Interviewer: What is the target, and where does the binder sit?

Designer: It is an excisionase family DNA binding protein from Micromonosporaceae, possibly one domain of it. The binder, a nanobody, is modeled against a largely nonpolar patch of helices and loops.

Interviewer: Here is the target sequence: MWTEERIRALGAVTTVATAASIFAISRSTAYELVQLNEFPVPVLRFGSRYRVPVAAIIAALHMAPAADSEEPHRTT

And the starting nanobody: EVQLVESGGGLVQAGESLRLSCAASGSRLSLVIVGWYRQPPGKQREGVAAIIGDGSGNYAESVKGRFAISKANAKNTVYLQMNSLRPEDTAVYYCKVVLQNRDYWGQGTQVTVSS

Folding the sequences together gives this model.
């Protein structure tokens, strides 16, 4: 089970495979979404490798609709 | 550009059910981080239900046991099954998707529950 504390412990960046585990999708689905630019977070490319910013993962999880939380960008 | 279209809202009596749909336009979208919000009359928009990937749904306490979120990835559609509706569930319901750390919202669908 991925807690926010465990995610932060990954460091500044992580792999697409680890991000897939956090987002509860298969590795093959994750790589497909990266290639289509449909991944939930930006993915960085360093040579032949992808890196996923951990801060972006946490921000995306906080953007999910959550029980009893305030919604960003509301107009009221 | 992703567009979300909600449907299935309407006027119902307390105790009845409705199923909301949110269809994502654009043939290649995956609904990884997706959920439903609602805005009751005169109140702030609030989270109702969310699903991340193929995981379990998360729900606001006020709807647990009555609402169920699901998705059909092949149809790029997310659903909200709303059972045992109450007048306090009256709101405009919005779906939201997160892509590339950006929020994408539907235009909303009105749900009105009369007593």
């Amino acid at each position: 089970m991925w807690t926010e504390e465990r995610i932060r412990a990954l460091g500044a960046v992580t792999t697409v495979a680890t991000a897939a585990s956090i987002f509860a999708i298969s590795r093959s689905t994750a790589y497909e979404l990266v290639q289509l630019n449909e991944f939930p977070v930006p993915v960085l490319r360093f040579g032949s490798r992808y890196r996923v910013p951990v801060a972006a993962i946490i921000a995306a999880l906080h953007m999910a609709p959550a029980a009893d939380s305030e919604e960003p960008h509301r107009t009221t | 550009e992703v567009q979300l279209v909600e449907s299935g809202g309407g006027l119902v009596q307390a105790g009845e059910s409705l199923r909301l749909s949110c269809a994502a336009s654009g043939s290649r979208l995956s609904l990884v981080i997706v959920g439903w919000y609602r805005q009751p009359p005169g109140k702030q928009r609030e989270g109702v239900a969310a699903i991340i990937g193929d995981g379990s749904g998360n729900y606001a306490e006020s709807v647990k046991g009555r609402f169920a979120i699901s998705k059909a990835n092949a149809k790029n559609t997310v659903y909200l099954q709303m059972n045992s509706l109450r007048p306090e569930d009256t709101a405009v319901y919005y779906c939201k998707v997160v892509l590339q750390n950006r929020d994408y919202w539907g235009q909303g669908t009105q749900v009105t529950v009369s007593s």

How do they meet?

Designer: Every structure and binding outcome here is a computed prediction, with nothing measured. Numbering runs sequentially along each chain, without an antibody scheme. Of the nanobody's three binding loops, CDR1 rests V32 and I33 against target F23 and P40. CDR2 makes backbone hydrogen bonds with target F23 and A24, and CDR3 does likewise with target F39 and P40. Each mutant is compared with the working design, the best nanobody so far.

Interviewer: What does L99I+Q100N do in CDR3?

Designer: The predicted effect is positive, and this becomes the working design. I99 lies against target E38, as leucine does. The shorter N100 keeps the backbone pairing with target F39 and P40, trading an additional hydrogen bond to F39 for contact with P42. Binder L29 loses its bond to target E38. Neither substitution can be credited alone.

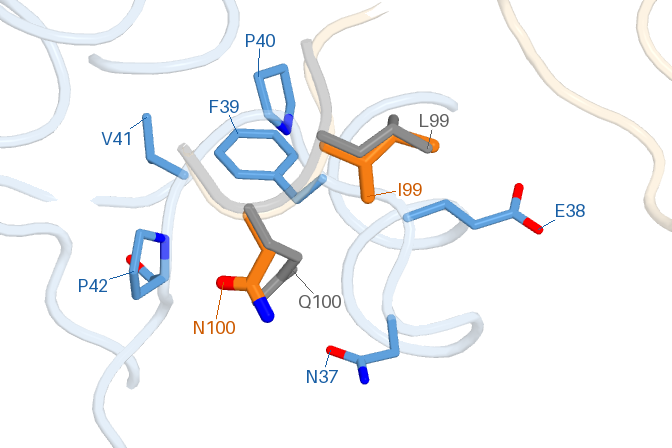
Q100N and L99I near target E38, F39, P40 and P42, with old side chains gray, new ones orange and target residues blue. Here and below, any dashes link polar atoms that lie close in one sampled model; the text counts only contacts that most of the models share.

Interviewer: And V98Y+I99L+N100Q, in the same loop?

Designer: Predicted affinity is much lower, with no reliable binding arrangement. Both earlier substitutions are reversed, and a bulky ring replaces the valine against target M63. Crowding is plausible but unproven.

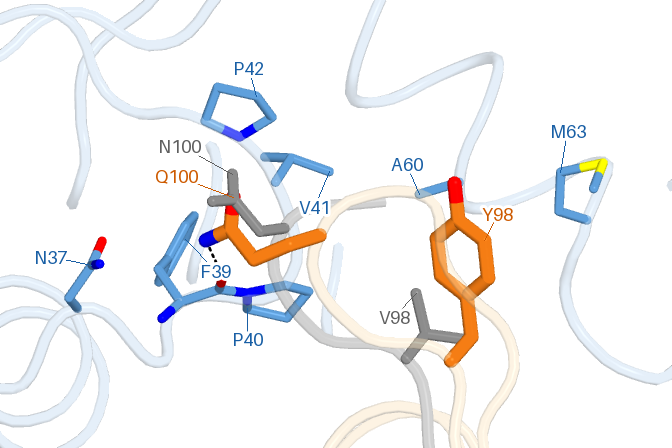
N100Q and V98Y near target F39, P40, A60 and M63.

Interviewer: What about L29G+V98I+N101G, spanning CDR1 and CDR3?

Designer: It is predicted to be helpful, and all three carry forward. Binder G29 and R28 gain backbone hydrogen bonds to target E38, and I98 meets target A60 where valine meets M63. G101 gives up asparagine's contacts with target V41, P42 and A56 but stays paired with P40. Glycine's flexibility may let both loops settle better.

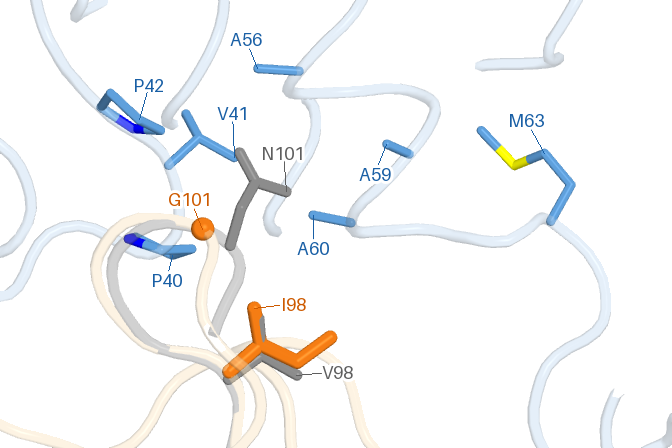
N101G and V98I beside target P40, P42, A60 and M63.

Interviewer: How does I33A+D54F fare, in CDR1 and CDR2?

Designer: Predicted affinity is essentially unchanged, so the working design stays. Alanine loses isoleucine's contacts with target F23, P40 and A60, while F54 keeps its backbone bond and adds contact with target I25. A nonpolar loss and gain may cancel.

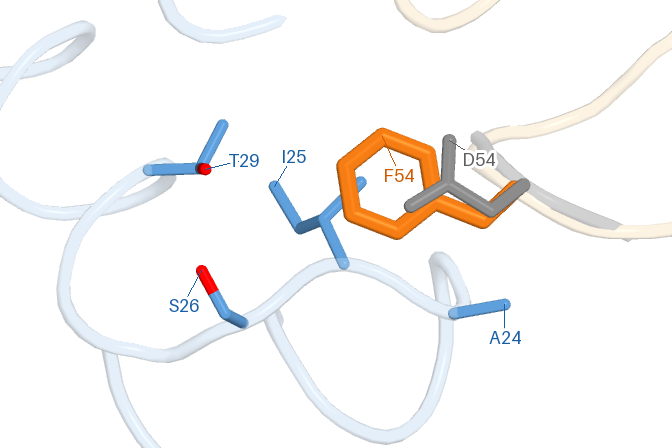
D54F beside target A24 and I25.

Interviewer: What happens with I52L+D54E+G101E, across CDR2 and CDR3?

Designer: The predicted effect is strongly negative. Yet the backbone bonds survive, L52 adds target L61 to its F23 contact, and E101 reaches target P42. The contacts do not explain the drop.

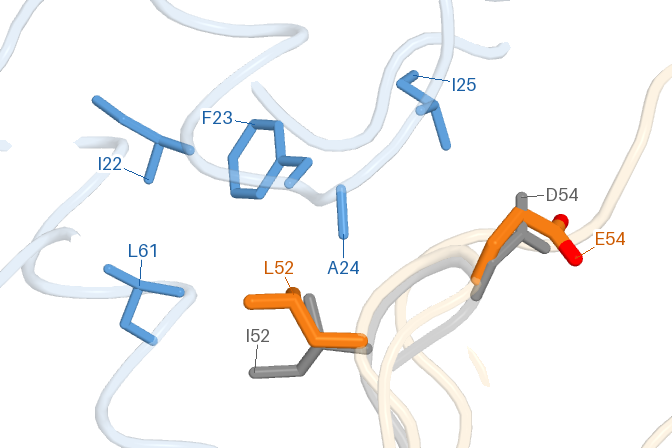
I52L and D54E near target F23, A24 and L61.

Interviewer: And A50G+G53V+Y59V, all in CDR2?

Designer: That mutant is predicted to be very harmful. V53 touches target A24, but the loop's backbone bonds to target F23 and A24 both disappear. G50 loses contact with target P65, and V59 only grazes the target. Position 53 may need a backbone shape that glycine adopts more easily than valine.

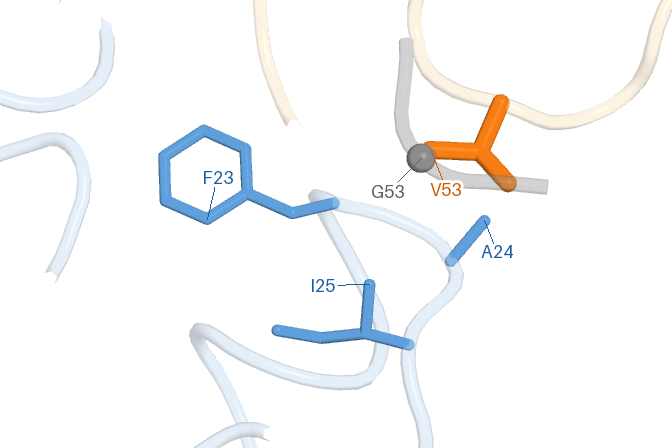
G53V beside target F23, A24 and I25.

Interviewer: What comes of G55F+Y59F+N100A, in CDR2 and CDR3?

Designer: Much lower predicted affinity. Both phenylalanines hardly reach the target, and A100 retains the pairing with target F39 and P40. The contacts offer no clear cause, though added nonpolar surface without a partner may be costly.

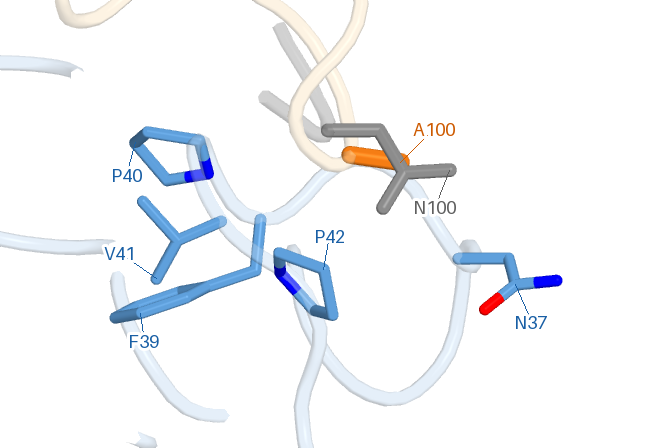
N100A near target N37, F39 and P40.

Interviewer: How about S27W+R28D+N58L, in the first two loops?

Designer: It is predicted to be strongly harmful, and no dependable pose emerges. In the working design, R28 lies against target L36 and bonds through its backbone to target E38. Aspartate could repel that glutamate, although the two peripheral substitutions may also contribute.

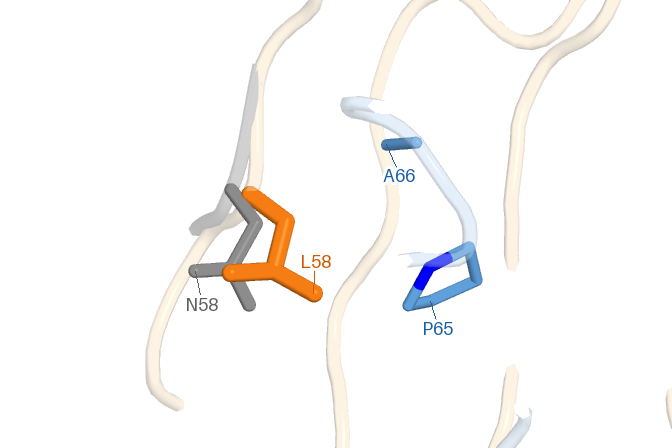
N58L, overlaid on the earlier design's pose, near target P65 and A66.

Interviewer: What do the aromatic rings of G55W+I99Y+N100W do?

Designer: Their predicted effect is strongly negative, leaving the binder's placement uncertain. Binder I99 and N100 normally follow target E38 through P40 closely, and two large rings might disturb that fit. The part played by W55 in CDR2 is unresolved.

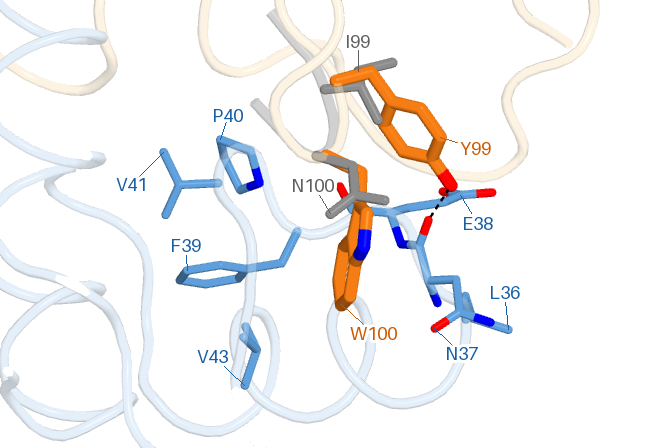
N100W and I99Y near target E38, F39 and P40.

Interviewer: And I99L+N100Y?

Designer: Predicted affinity is lower. L99 still touches target E38, while Y100 preserves the backbone pairing and adds target P42. Binder framework residue Y37 also gains contact with target P65, so lost contacts do not account for the result.

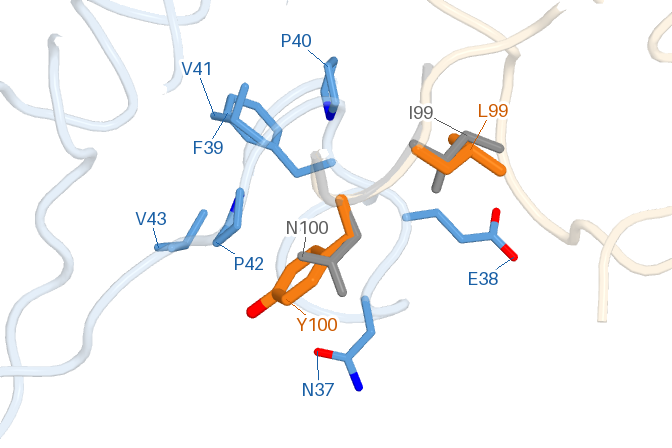
N100Y and I99L beside target E38, F39, P40 and P42.

Interviewer: What about S30W+N100S+G101F, in CDR1 and CDR3?

Designer: The predicted effect is negative. W30 reaches target I25 and T29, whereas serine only brushes L33, and F101 spreads over target V41, P42, A56, A59 and A60. However, S100 loses the backbone bond to target P40. The added packing may come at the expense of backbone alignment.

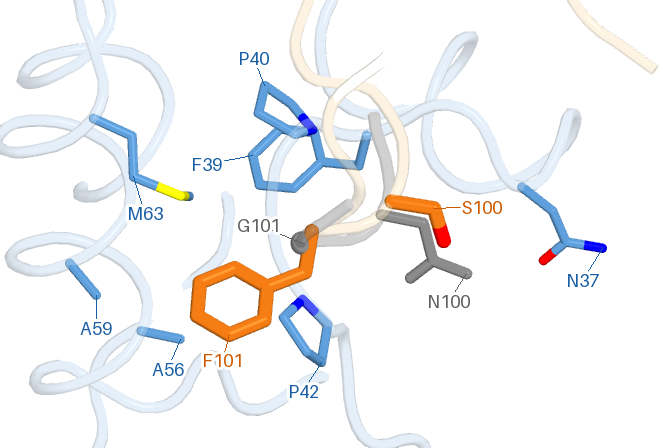
G101F and N100S near target F39, P40, P42 and A56.

Interviewer: How does S27Q+I33F turn out in CDR1?

Designer: Predicted affinity falls sharply. Q27 gains contact with target E38, but F33 touches target A64 in place of isoleucine's F23, P40 and A60. Since the alanine mutant also loses those contacts without an overall penalty, the ring's bulk may be an additional problem.

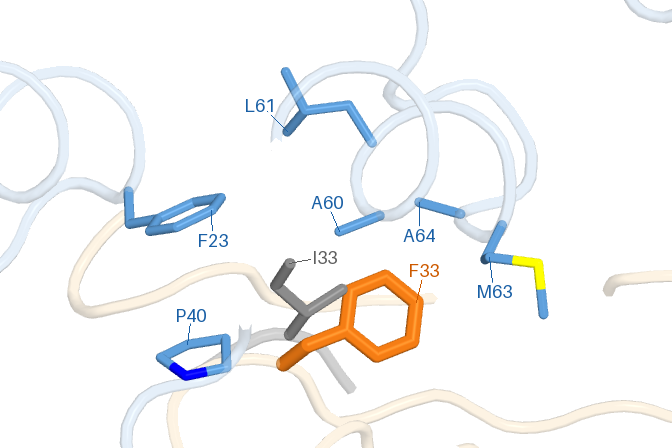
I33F among target F23, P40, A60 and A64.

Interviewer: And I33V+I52L+G101A, one in each loop?

Designer: Together they are predicted to be very harmful. V33 keeps target F23 and P40 but exchanges A60 for M63. L52 only skims target F23, and A101 adds target P42. Even conservative substitutions may upset a close fit, though their effects cannot be separated here.

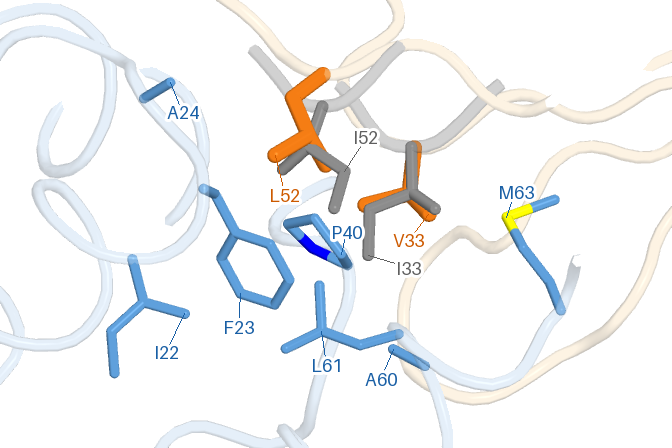
I33V and I52L near target F23, P40, A60 and L61.

Interviewer: What does I52L+D54L+G101K give?

Designer: Far lower predicted affinity, without a trustworthy pose. The original residues contact target F23, A24 and P40, respectively. I52L again accompanies a large drop, but each time G101 is also replaced, so either could be responsible.

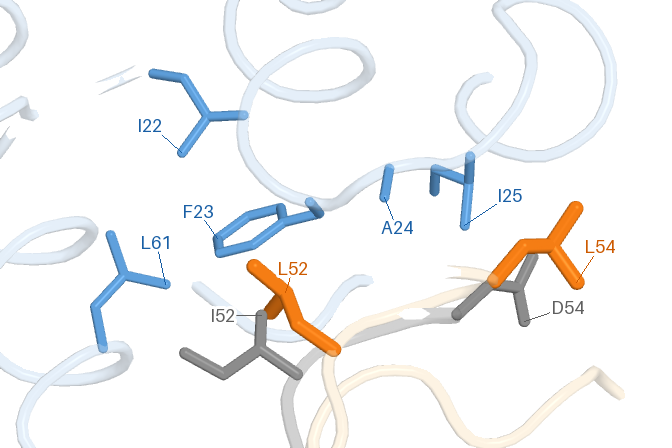
I52L and D54L beside target F23, A24 and I25.

Interviewer: What about V32L+I98G+G101N, in CDR1 and CDR3?

Designer: The predicted effect is strongly negative, and the complex is poorly defined. Leucine enlarges a side chain nestled among target F23, I25 and P40, glycine removes the one touching target A60, and asparagine restricts position 101. Crowding, a cavity or stiffness could each matter.

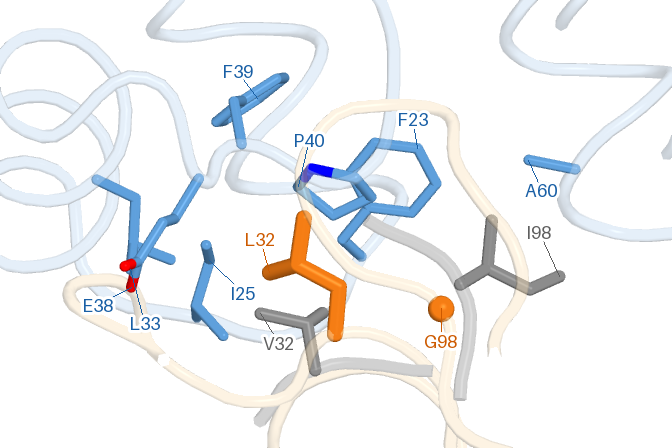
V32L and I98G, overlaid on the earlier design's pose, near target F23, I25, P40 and A60.

Interviewer: And D54E+N100E+G101A?

Designer: Predicted affinity drops steeply, with no credible pose to inspect. All three positions supply backbone bonds in the working design. E100 also puts negative charge near target E38, so repulsion is one possible contributor.

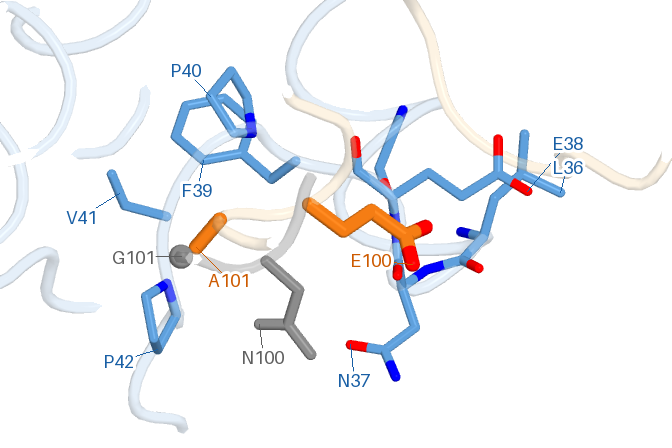
G101A and N100E, overlaid on the earlier design's pose, beside target E38, F39 and P40.

Interviewer: How does G29S+N58G fare, in CDR1 and CDR2?

Designer: It is predicted to be very harmful. S29 keeps glycine's backbone bond to target E38, binder S27 gains a bond to that same residue, and position 58 remains marginal. Nothing in these contacts explains the loss.

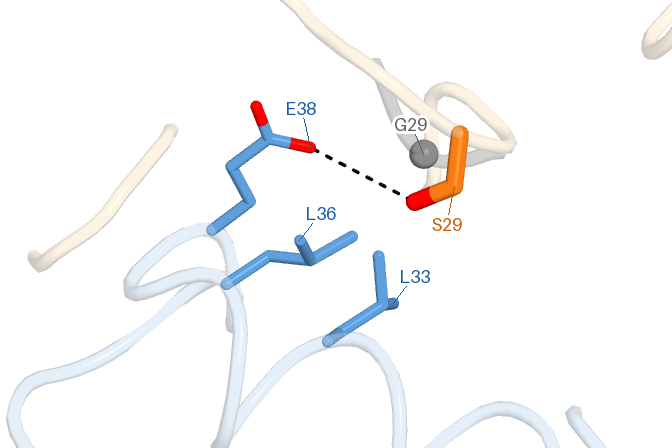
G29S near target L33, L36 and E38.

Interviewer: What about S30P+G55A+N58K, in those same loops?

Designer: Predicted affinity is higher, and all three join the working design. P30 rests against target L33, which serine only brushes. A55 and K58, like their predecessors, scarcely reach target A24 and A66. Proline may add nonpolar contact while steadying CDR1, but its contribution is not isolated.

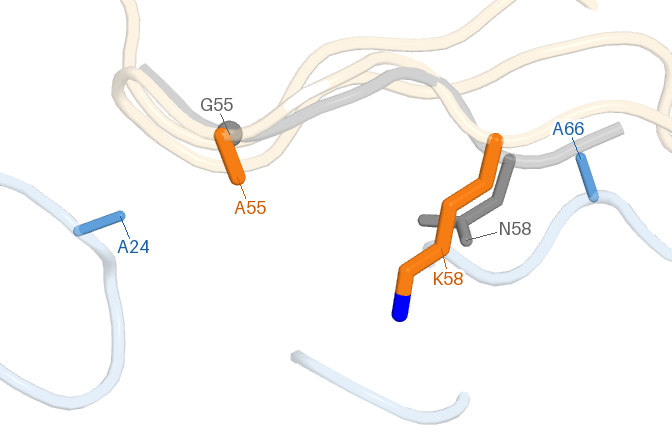
N58K and G55A near target A24 and A66.

Interviewer: And R28H+A55M+I99Y, across all three loops?

Designer: The predicted effect is negative, so none is kept. H28 retains arginine's contacts and adds a hydrogen bond to target E38, M55 reaches target A24, and Y99 stays against E38. Binder P30 loses its contact with target L33, which may outweigh those gains.

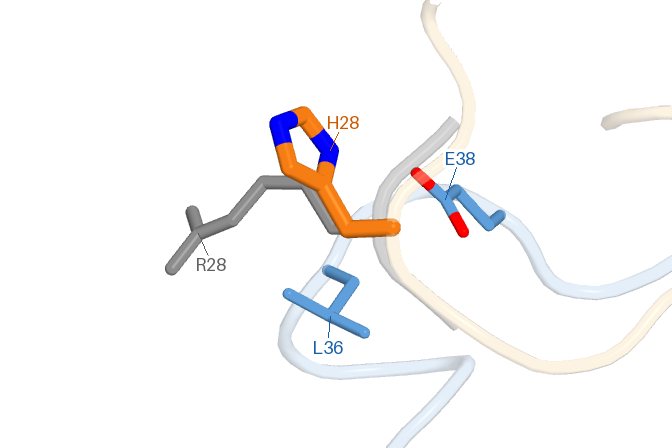
R28H beside target L36 and E38.

Interviewer: Which design comes out best overall?

Designer: The one carrying L29G+S30P+G55A+N58K+V98I+L99I+Q100N+N101G. Its predicted affinity is much higher than the starting nanobody's, and its interface is modeled with confidence.

Its sequence is: EVQLVESGGGLVQAGESLRLSCAASGSRGPLVIVGWYRQPPGKQREGVAAIIGDASGKYAESVKGRFAISKANAKNTVYLQMNSLRPEDTAVYYCKVIINGRDYWGQGTQVTVSS

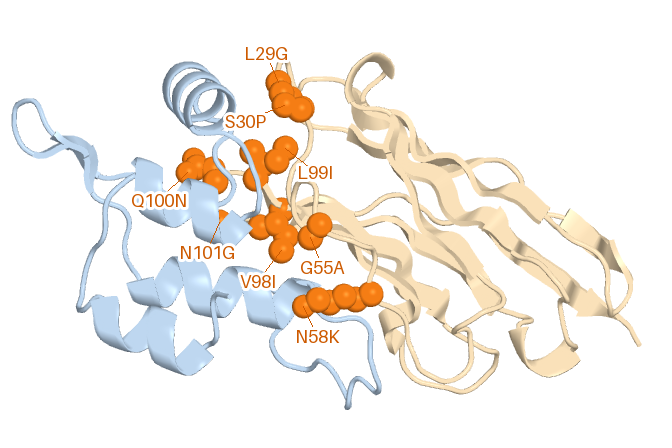
The whole final complex, with the target pale blue, the binder pale orange and side chains that differ from the start as orange spheres.

Interviewer: So what does this target want from a binder?

Designer: The predictions favor moderately sized aliphatic side chains framed by backbone hydrogen bonds. Binder V32, I33, I52 and I98 cover the nonpolar surface formed by target F23, I25, P40, A60, L61 and M63. Binder P30 meets target L33, and binder I99 lies against target E38.

Around that core, the backbones of binder R28 and G29 bond to target E38. Binder G53 and D54 pair with target F23 and A24, binder N100 and G101 pair with target F39 and P40, and binder Y37 and K96 bond to the backbone of target M63. Glycine is favored at binder positions 29, 53 and 101, and asparagine at 100. Every mutant replacing them has lower predicted affinity, though always alongside other substitutions.

With the same caveat, the predictions disfavor aromatic rings at binder positions 33 and 98 through 101, and new acidic residues near target E38. They favor preserving the close fit and backbone pairing over simply adding contacts.